The target is the lysine N-acyltransferase MbtK from Kitasatospora.

Target sequence: MLRTGWVYERAVDGFGTVRLRPVDPVADVDLIHAWVTEPRASFWGMGELSRSQVLGIYRHLDALPTHRAHLAYRDDTPVALFHTYEPADDRISACYPVEPGDVGIHLLLGPTPGAAETGFTSVLFPELLRHALTGHSRIVGEPDARNAKVLARLERTGFSLHHEILLPATTDPEFTQAEKLARLVFFTPDKLPASS

Starting minibinder sequence: DDEYYEFFGFGTFAKPLDKEELIELFRRFLKRFKRHLSDDNLTEEEREFLRQQAKRVFEYFRRRLGGIDDEEFRKFFFEEIFER

Here is the predicted structure of the unmutated complex.
Amino acid sequence: MLRTGWVYERAVDGFGTVRLRPVDPVADVDLIHAWVTEPRASFWGMGELSRSQVLGIYRHLDALPTHRAHLAYRDDTPVALFHTYEPADDRISACYPVEPGDVGIHLLLGPTPGAAETGFTSVLFPELLRHALTGHSRIVGEPDARNAKVLARLERTGFSLHHEILLPATTDPEFTQAEKLARLVFFTPDKLPASS
Amino acid sequence: DDEYYEFFGFGTFAKPLDKEELIELFRRFLKRFKRHLSDDNLTEEEREFLRQQAKRVFEYFRRRLGGIDDEEFRKFFFEEIFER
Repeated sequence: MLRTGWVYERAVDGFGTVRLRPVDPVADVDLIHAWVTEPRASFWGMGELSRSQVLGIYRHLDALPTHRAHLAYRDDTPVALFHTYEPADDRISACYPVEPGDVGIHLLLGPTPGAAETGFTSVLFPELLRHALTGHSRIVGEPDARNAKVLARLERTGFSLHHEILLPATTDPEFTQAEKLARLVFFTPDKLPASS
Repeated sequence: DDEYYEFFGFGTFAKPLDKEELIELFRRFLKRFKRHLSDDNLTEEEREFLRQQAKRVFEYFRRRLGGIDDEEFRKFFFEEIFER
């Protein structure tokens, strides 16, 4: 549990310490594969992939200078898979006028360890957003337009929900993405809860 | 009480389409783009991006819903998107 390798570390009263470290594709693939293939992760879009395919995707991401994958921890427990990316270097750049200081995100929460905890996401999510905003001025998100529960959560969190966009399909042989009907969303630092 | 576990999908497969869901999403798309296009605070660059996305999203629905025979498709497409 040492700080070595952490790129974010913040103690949160009543919750524990939130930490982020880069994904190590080889060391983390079994965890990531288990998470992304659960039925509850259907909008993540990897539910049918083998372990080897998941490994290949995260190795590909690890080689990109413009995309980052992290595991988020509460104390010593991995709790989320969190990506950040430069929108100017992503398919989203075809969908809205990218501004300097924009950062894109993807988030998958891990399974609840033990009993459900009231307010867990309400504490964790702002910490992830705070990390993403380090060195950036606005978050852009692209949740699936059909994902009503996430859209409602995003609105309650302070995201500005905009119109639909169509993310174009990609043809990268190492990682193909299908076209995606998404809702364009933004989050700015003034919506973060005050630190204490 | 926090029962949701996924946000912002990343991966390689689109979730399977439900035609009823797609029709409802199309009606929301029409309402949403009409509202956004009427926003007086948009710059011209922002407005052009919005028009381009409306055309792309409209074409997505046209492909999935089997054509443009629906009066709502034709009316929206010609009155709201091609208006210059």

The structures and binding effects described here, however plausible, are computed rather than measured.

## Trial 1

Relative to the starting binder, swapping Thr12 to Ser, Leu25 to Arg and Val57 to Phe is predicted to weaken binding greatly. Originally, loop residue Thr12 forms backbone hydrogen bonds with target Gly45 and Ala178. Leu25, in helix 1, rests against target Ala145 and Arg146, and Val57, in helix 2, against target Glu164, Ile165 and Leu181. The variant cannot be placed reliably, so contacts cannot explain the loss. The swaps are dropped.

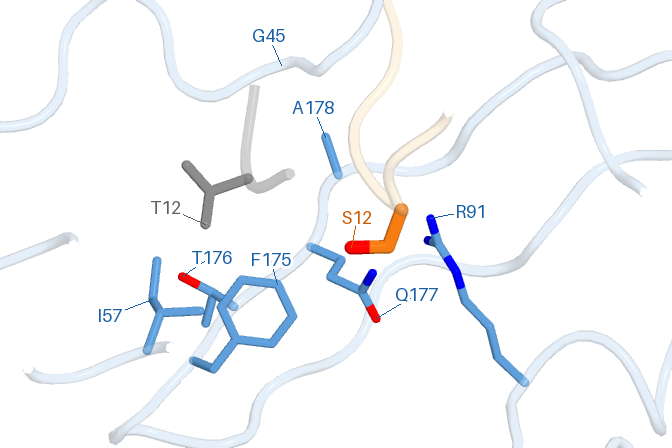
Thr12 to Ser, overlaid on the earlier pose, with the old side chain gray, the new one orange and target residues, including Gly45, Phe175 and Ala178, blue. In every panel, a dashed line is a polar contact in that particular model; the text goes by what most predictions agree on, which may be fewer bonds.

## Trial 2

Asp1 to Asn, Glu21 to Thr and Leu50 to Tyr make a predicted regression from the best design so far. In helix 2, Tyr50 keeps leucine's contact with target His163 and adds Pro97. However, the shorter Thr21 in helix 1 loses target Arg146, as does binder Leu25. These losses may outweigh the gain, and the starting design stays.

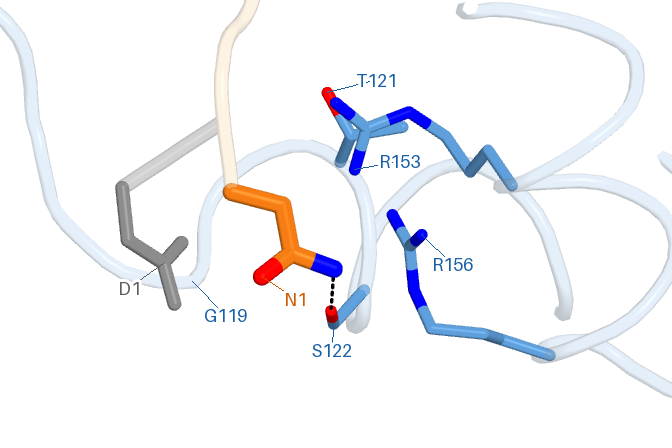
Asp1 to Asn near target Gly119, Thr121 and Arg153, with the old binder overlaid on the new pose.

## Trial 3

After Tyr5 to Val, Phe8 to Tyr, Leu50 to Gln and Arg63 to Lys, predicted affinity is about the same. Val5 gives up hydrogen bonds to target Leu109 and Thr112, and Lys63 loses the salt bridge to target Glu179. Tyr8 still occupies the largely hydrophobic pocket around target Ile105, Pro143 and Leu154, while binder Glu3 gains a salt bridge to target Arg153. Gains may offset losses, and nothing is carried forward.

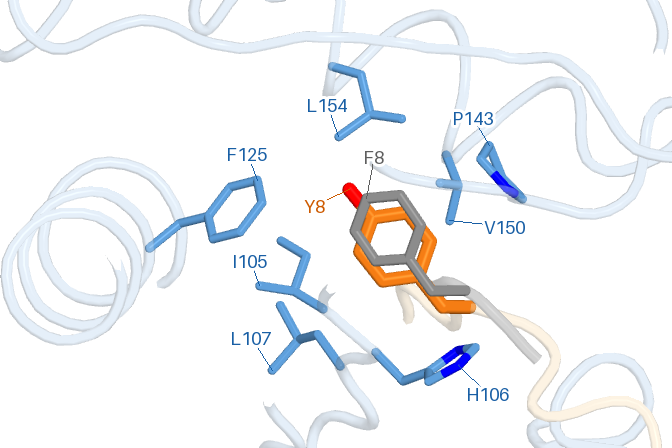
Phe8 to Tyr among target Ile105, His106, Pro143 and Leu154.

## Trial 4

Introducing Glu6 to Met, Ala14 to Val, Leu25 to Lys and Arg64 to Val is expected to lower binding. Loop position 6 moves from target Ala41 and Phe43 to a patch including Leu107, Leu109 and Phe125, which suits nonpolar methionine. Yet its new backbone bond to target Leu109 merely replaces one from binder Tyr5, and uncharged Val64 loses a salt bridge to target Glu179. The swaps are discarded.

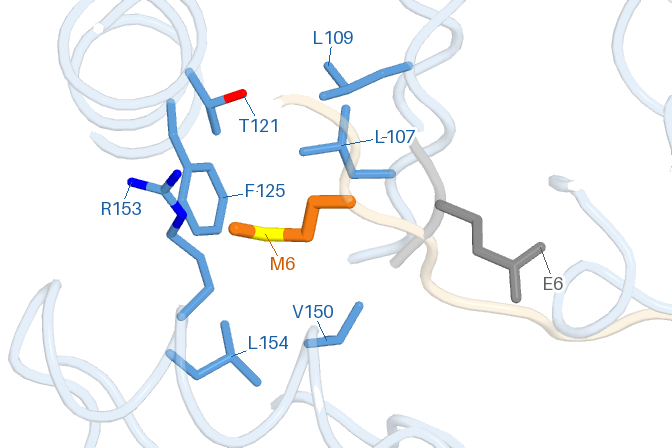
Glu6 to Met beside target Leu107, Leu109 and Phe125.

## Trial 5

The variant with Glu6 to Asp, Phe8 to Tyr, Arg32 to Lys and His36 to Phe looks like a step backward in the prediction. In helix 1, Lys32 and Phe36 preserve their predecessors' contacts. The loop changes more: Tyr8 leaves the pocket for target Lys180, and binder Tyr5 loses target Arg40 and Thr112. Tyr8 fits the pocket in trial 3, so its displacement probably depends on the accompanying swaps. None is kept.

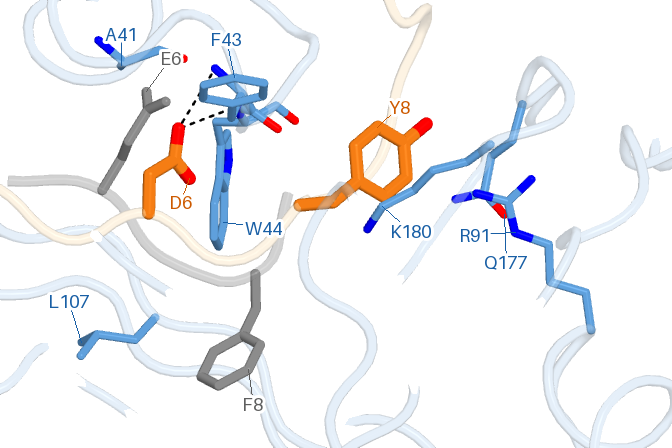
Phe8 to Tyr and Glu6 to Asp, with target Phe43, Leu107 and Lys180.

## Trial 6

With the best design so far as the baseline, Tyr4 to Trp, Phe8 to His, Glu21 to Lys and Arg63 to Tyr lower the computed affinity. The more polar His8 trades the pocket for target Glu142 and a hydrogen bond to target Lys180. Lys21 and Tyr63 lose their respective target partners, Arg146 and Glu179. The whole binder also shifts, making a single cause hard to identify. The starting design stands.

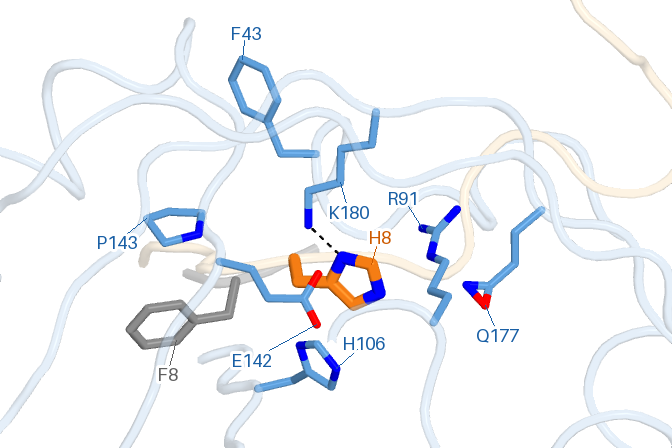
Phe8 to His near target His106, Glu142 and Lys180.

## Trial 7

Relative to the best design so far, Glu6 to Asp, Glu21 to Met and Glu45 to Asp give about the same predicted binding. Asp6 adds hydrogen bonds with target Ser42 and Asn147, while the shortened Asp45 loses target Pro97. Met21 still lies against target Arg146, suggesting that this contact needs no negative charge. The swaps are not adopted.

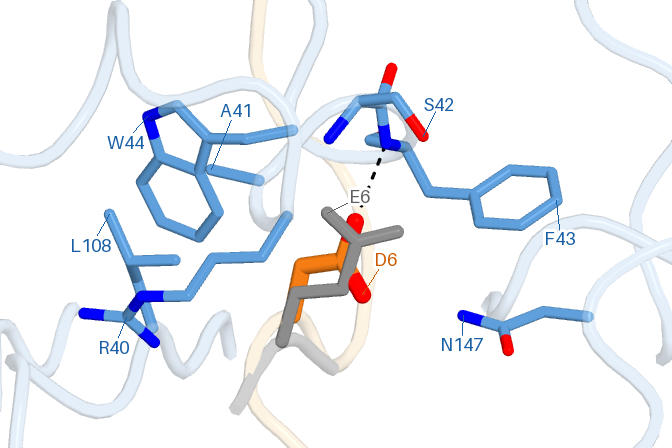
Glu6 to Asp beside target Ser42, Phe43, Trp44 and Asn147.

## Trial 8

Arg32 to Lys, Phe33 to Tyr and Glu45 to Asn amount to a large predicted regression. Lys32 retains the salt bridge to target Glu164, but Tyr33 loses phenylalanine's contacts with target His163 and Glu164, and Asn45 loses target Pro97. In the loop, binder Phe8 and Phe10 each lose a hydrogen bond. The added hydroxyl at position 33 may fit poorly, though its effect is not isolated. All three swaps are dropped.

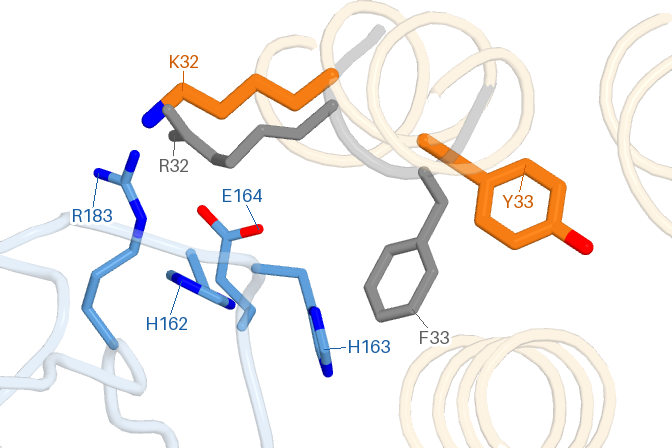
Arg32 to Lys and Phe33 to Tyr, with target His163, Glu164 and Arg183.

## Trial 9

After Phe10 to Tyr, Thr12 to Ser and Phe29 to Ile, predicted affinity is higher. Tyr10 stays among the rings of target Trp44, His83, His106 and Phe175 and adds a hydrogen bond to His83, something a phenylalanine side chain cannot offer. Ser12 gives up threonine's backbone bonds, while Ile29 settles more closely against target Glu164. Binder Phe8 also gains a backbone bond to target Leu107. The credit cannot be divided, and all three swaps enter the best design so far.

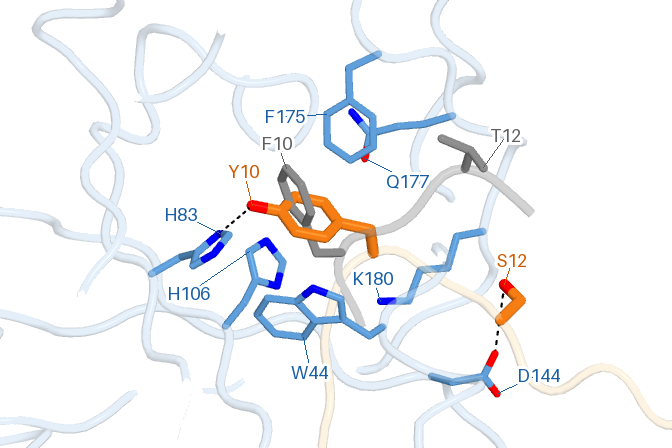
Phe10 to Tyr and Thr12 to Ser, with target Trp44, His83, His106 and Phe175.

## Trial 10

Introducing Tyr10 to Asn, Arg32 to His and Gln53 to Asn leaves predicted binding about level. Asn10 keeps only a backbone bond to target Phe43. His32 replaces the salt bridge to target Glu164 with a hydrogen bond and removes a positive charge beside target Arg183. Asn53, in helix 2, hydrogen-bonds to target Cys95 and His163. These helix changes may compensate for the lost ring. The trial 9 design stays.

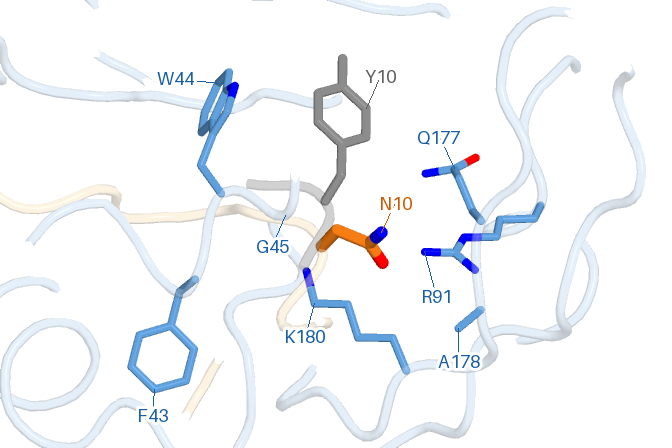
Tyr10 to Asn near target Phe43, Trp44 and Gly45.

## Trial 11

The variant with Phe13 to Leu, Leu17 to Tyr, Arg32 to Gln and Tyr60 to Ser is modelled as a large step backward. Gln32 loses the salt bridge to target Glu164. Ser60 hydrogen-bonds to target Glu179 but no longer covers target Leu166 and Leu181. Losing that ring may be costly, even though Leu13 now reaches target Glu179 and Leu181 and Tyr17 hydrogen-bonds to target Arg146. The swaps are discarded.

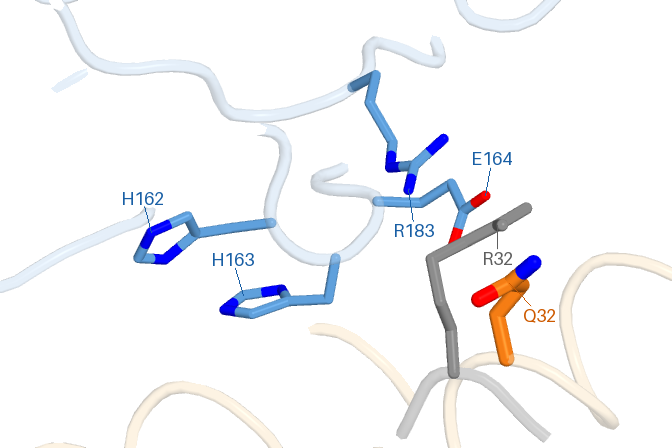
Arg32 to Gln beside target Glu164 and Arg183.

## Trial 12

Against the best design so far, Tyr4 to Val, Gly11 to Lys and Phe49 to Gln lower the predicted affinity. Val4 loses tyrosine's contacts with target Thr112, Glu117 and Phe120, while Lys11 preserves the backbone bond to target Phe43. In helix 2, Phe49 spans target Cys95, Tyr96 and Pro97, but Gln49 reaches only Pro97. A broad ring plausibly suits this surface better than an amide. Nothing is kept.

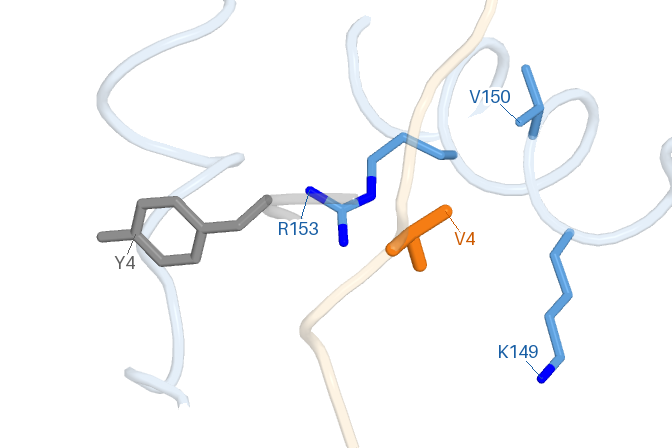
Tyr4 to Val near target Lys149, Val150 and Arg153, with the old binder overlaid on the new pose.

## Trial 13

Compared with the best design so far, a variant with Phe7 to Ile, Ile29 to Ala and Tyr60 to Trp is expected to bind about equally well. Ile7 only grazes the target, but Ala29 still meets target Glu164, and Trp60 covers target Leu166 and Leu181. Binder Tyr10 loses its hydrogen bond to target His83, suggesting that this bond is dispensable. The trial 9 design remains.

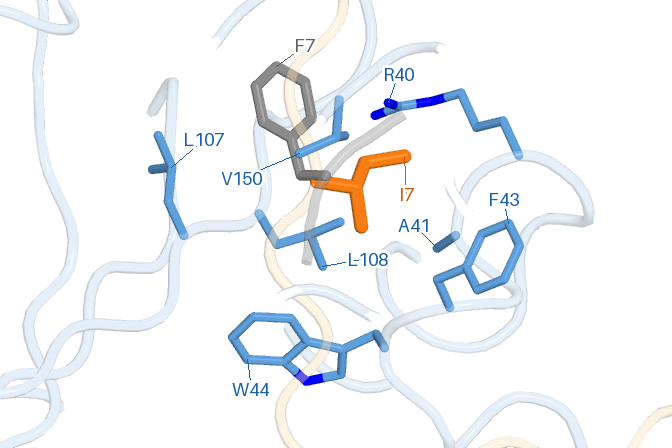
Phe7 to Ile near target Leu107, Leu108 and Val150.

## Trial 14

Asp1 to Ser, Tyr4 to Asn, Phe13 to Asp and Arg32 to His make a predicted improvement. Ser1 and Asn4 only brush the target. Position 13 leaves target Arg146 and hydrogen-bonds to the backbone of target Ser42 and Gly47. As in trial 10, His32 bonds to target Glu164 without placing a like charge beside target Arg183. Binder Ser12 and His36 gain hydrogen bonds to target Arg146 and Leu161, respectively. Better polar pairing and less repulsion may both contribute, and all four swaps are carried forward.

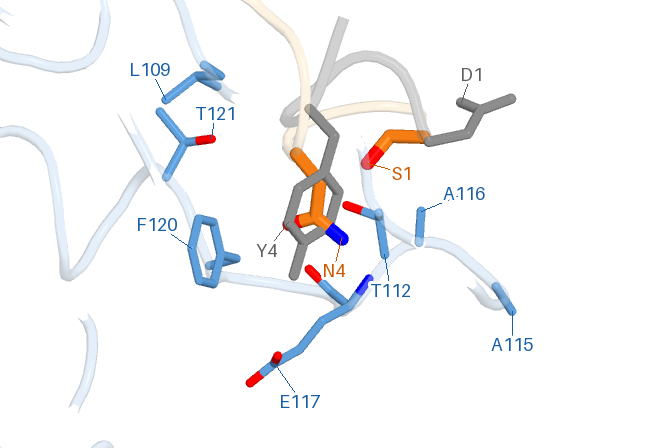
Tyr4 to Asn and Asp1 to Ser, with target Leu109, Thr112 and Ala116.

## Trial 15

After Asn4 to Ser, Phe7 to Leu, Phe8 to Gly and Tyr60 to Phe, computed affinity is about the same. Gly8 has no side chain to fill the pocket, but Leu7 moves in against target Ile105, Phe125, Pro143 and Leu154 and takes over the backbone bond to target Leu107. One hydrophobic residue apparently substitutes for its neighbor. Ser4 hydrogen-bonds to target Arg40, and Phe60 still covers target Leu166 and Leu181. The trial 14 design stays.

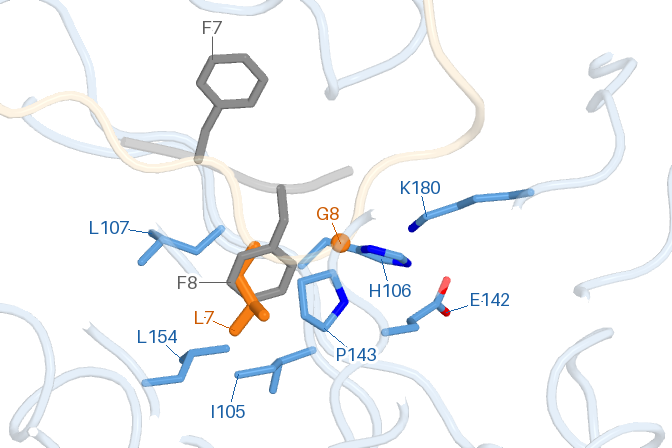
Phe7 to Leu and Phe8 to Gly near target Ile105, Pro143 and Leu154, with the old binder overlaid on the new pose.

## Trial 16

Introducing Glu3 to Arg, Tyr5 to His, Asp13 to Pro and Lys15 to Leu is predicted to leave binding roughly unchanged. Position 3 trades its salt bridge with target Arg153 for contacts with target Thr112 and Phe120, and His5 adds a hydrogen bond to target Arg40. Pro13 loses aspartate's bonds but rests against target Ser42 and Phe43, while position 15 remains peripheral. The exchanges seem to balance, and none is kept.

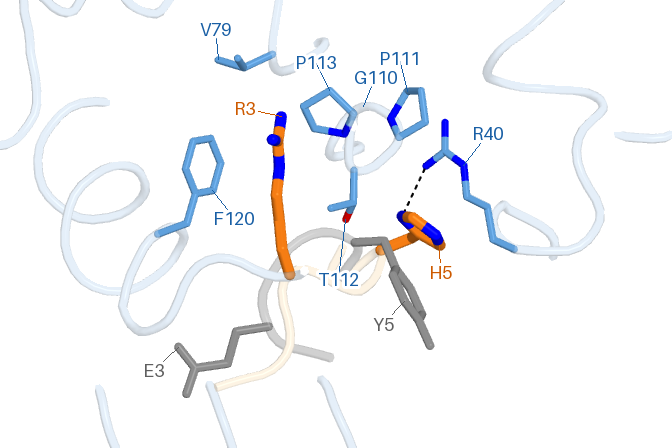
Glu3 to Arg and Tyr5 to His, with target Arg40, Thr112 and Phe120.

## What the predictions favor

The best design overall comes from trial 14 and is predicted to bind far better than the start. It carries Asp1 to Ser, Tyr4 to Asn, Phe10 to Tyr, Thr12 to Ser, Phe13 to Asp, Phe29 to Ile and Arg32 to His.

Final sequence: SDENYEFFGYGSDAKPLDKEELIELFRRILKHFKRHLSDDNLTEEEREFLRQQAKRVFEYFRRRLGGIDDEEFRKFFFEEIFER

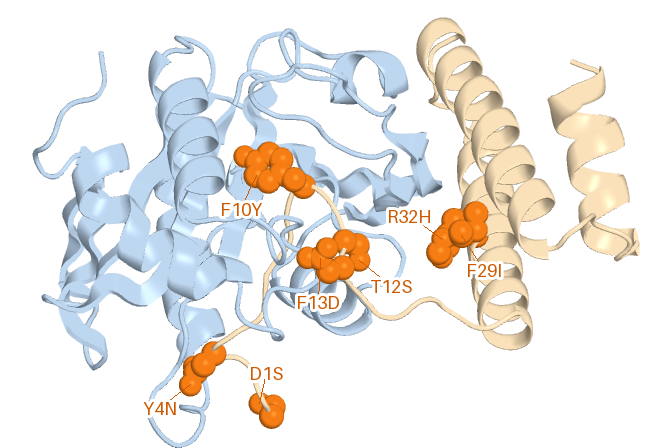
The final complex, with the target pale blue, the binder pale orange and side chains that differ from the start as orange spheres.

Because every trial combines swaps, preferences at single positions are inferences. In the binder's loop, the predictions favor a hydrophobic side chain, Phe8 or alternatively Leu7, in the pocket around target Ile105, Pro143 and Leu154. Tyr10 suits the rings of target Trp44 and His83, although asparagine is tolerated in one combination. Small polar residues at positions 12 and 13 supply hydrogen bonds, and proline is also tolerated at 13.

On the binder's helices, the predictions favor His32 beside the opposite charges of target Glu164 and Arg183, Phe33 against target His163, and Phe49 across target Cys95 to Pro97. They also favor an aromatic ring at position 60 over target Leu166 and Leu181, supported by binder Val57 and Phe61. Arginines at 63 and 64 pair with target Glu179, though the bridge from 63 can be spared.

The changes to avoid, each seen in combinations with weaker predicted binding, are moving position 8 out of its pocket without a replacement, adding a hydroxyl at 33, and exchanging the rings at 49 or 60 for smaller polar side chains.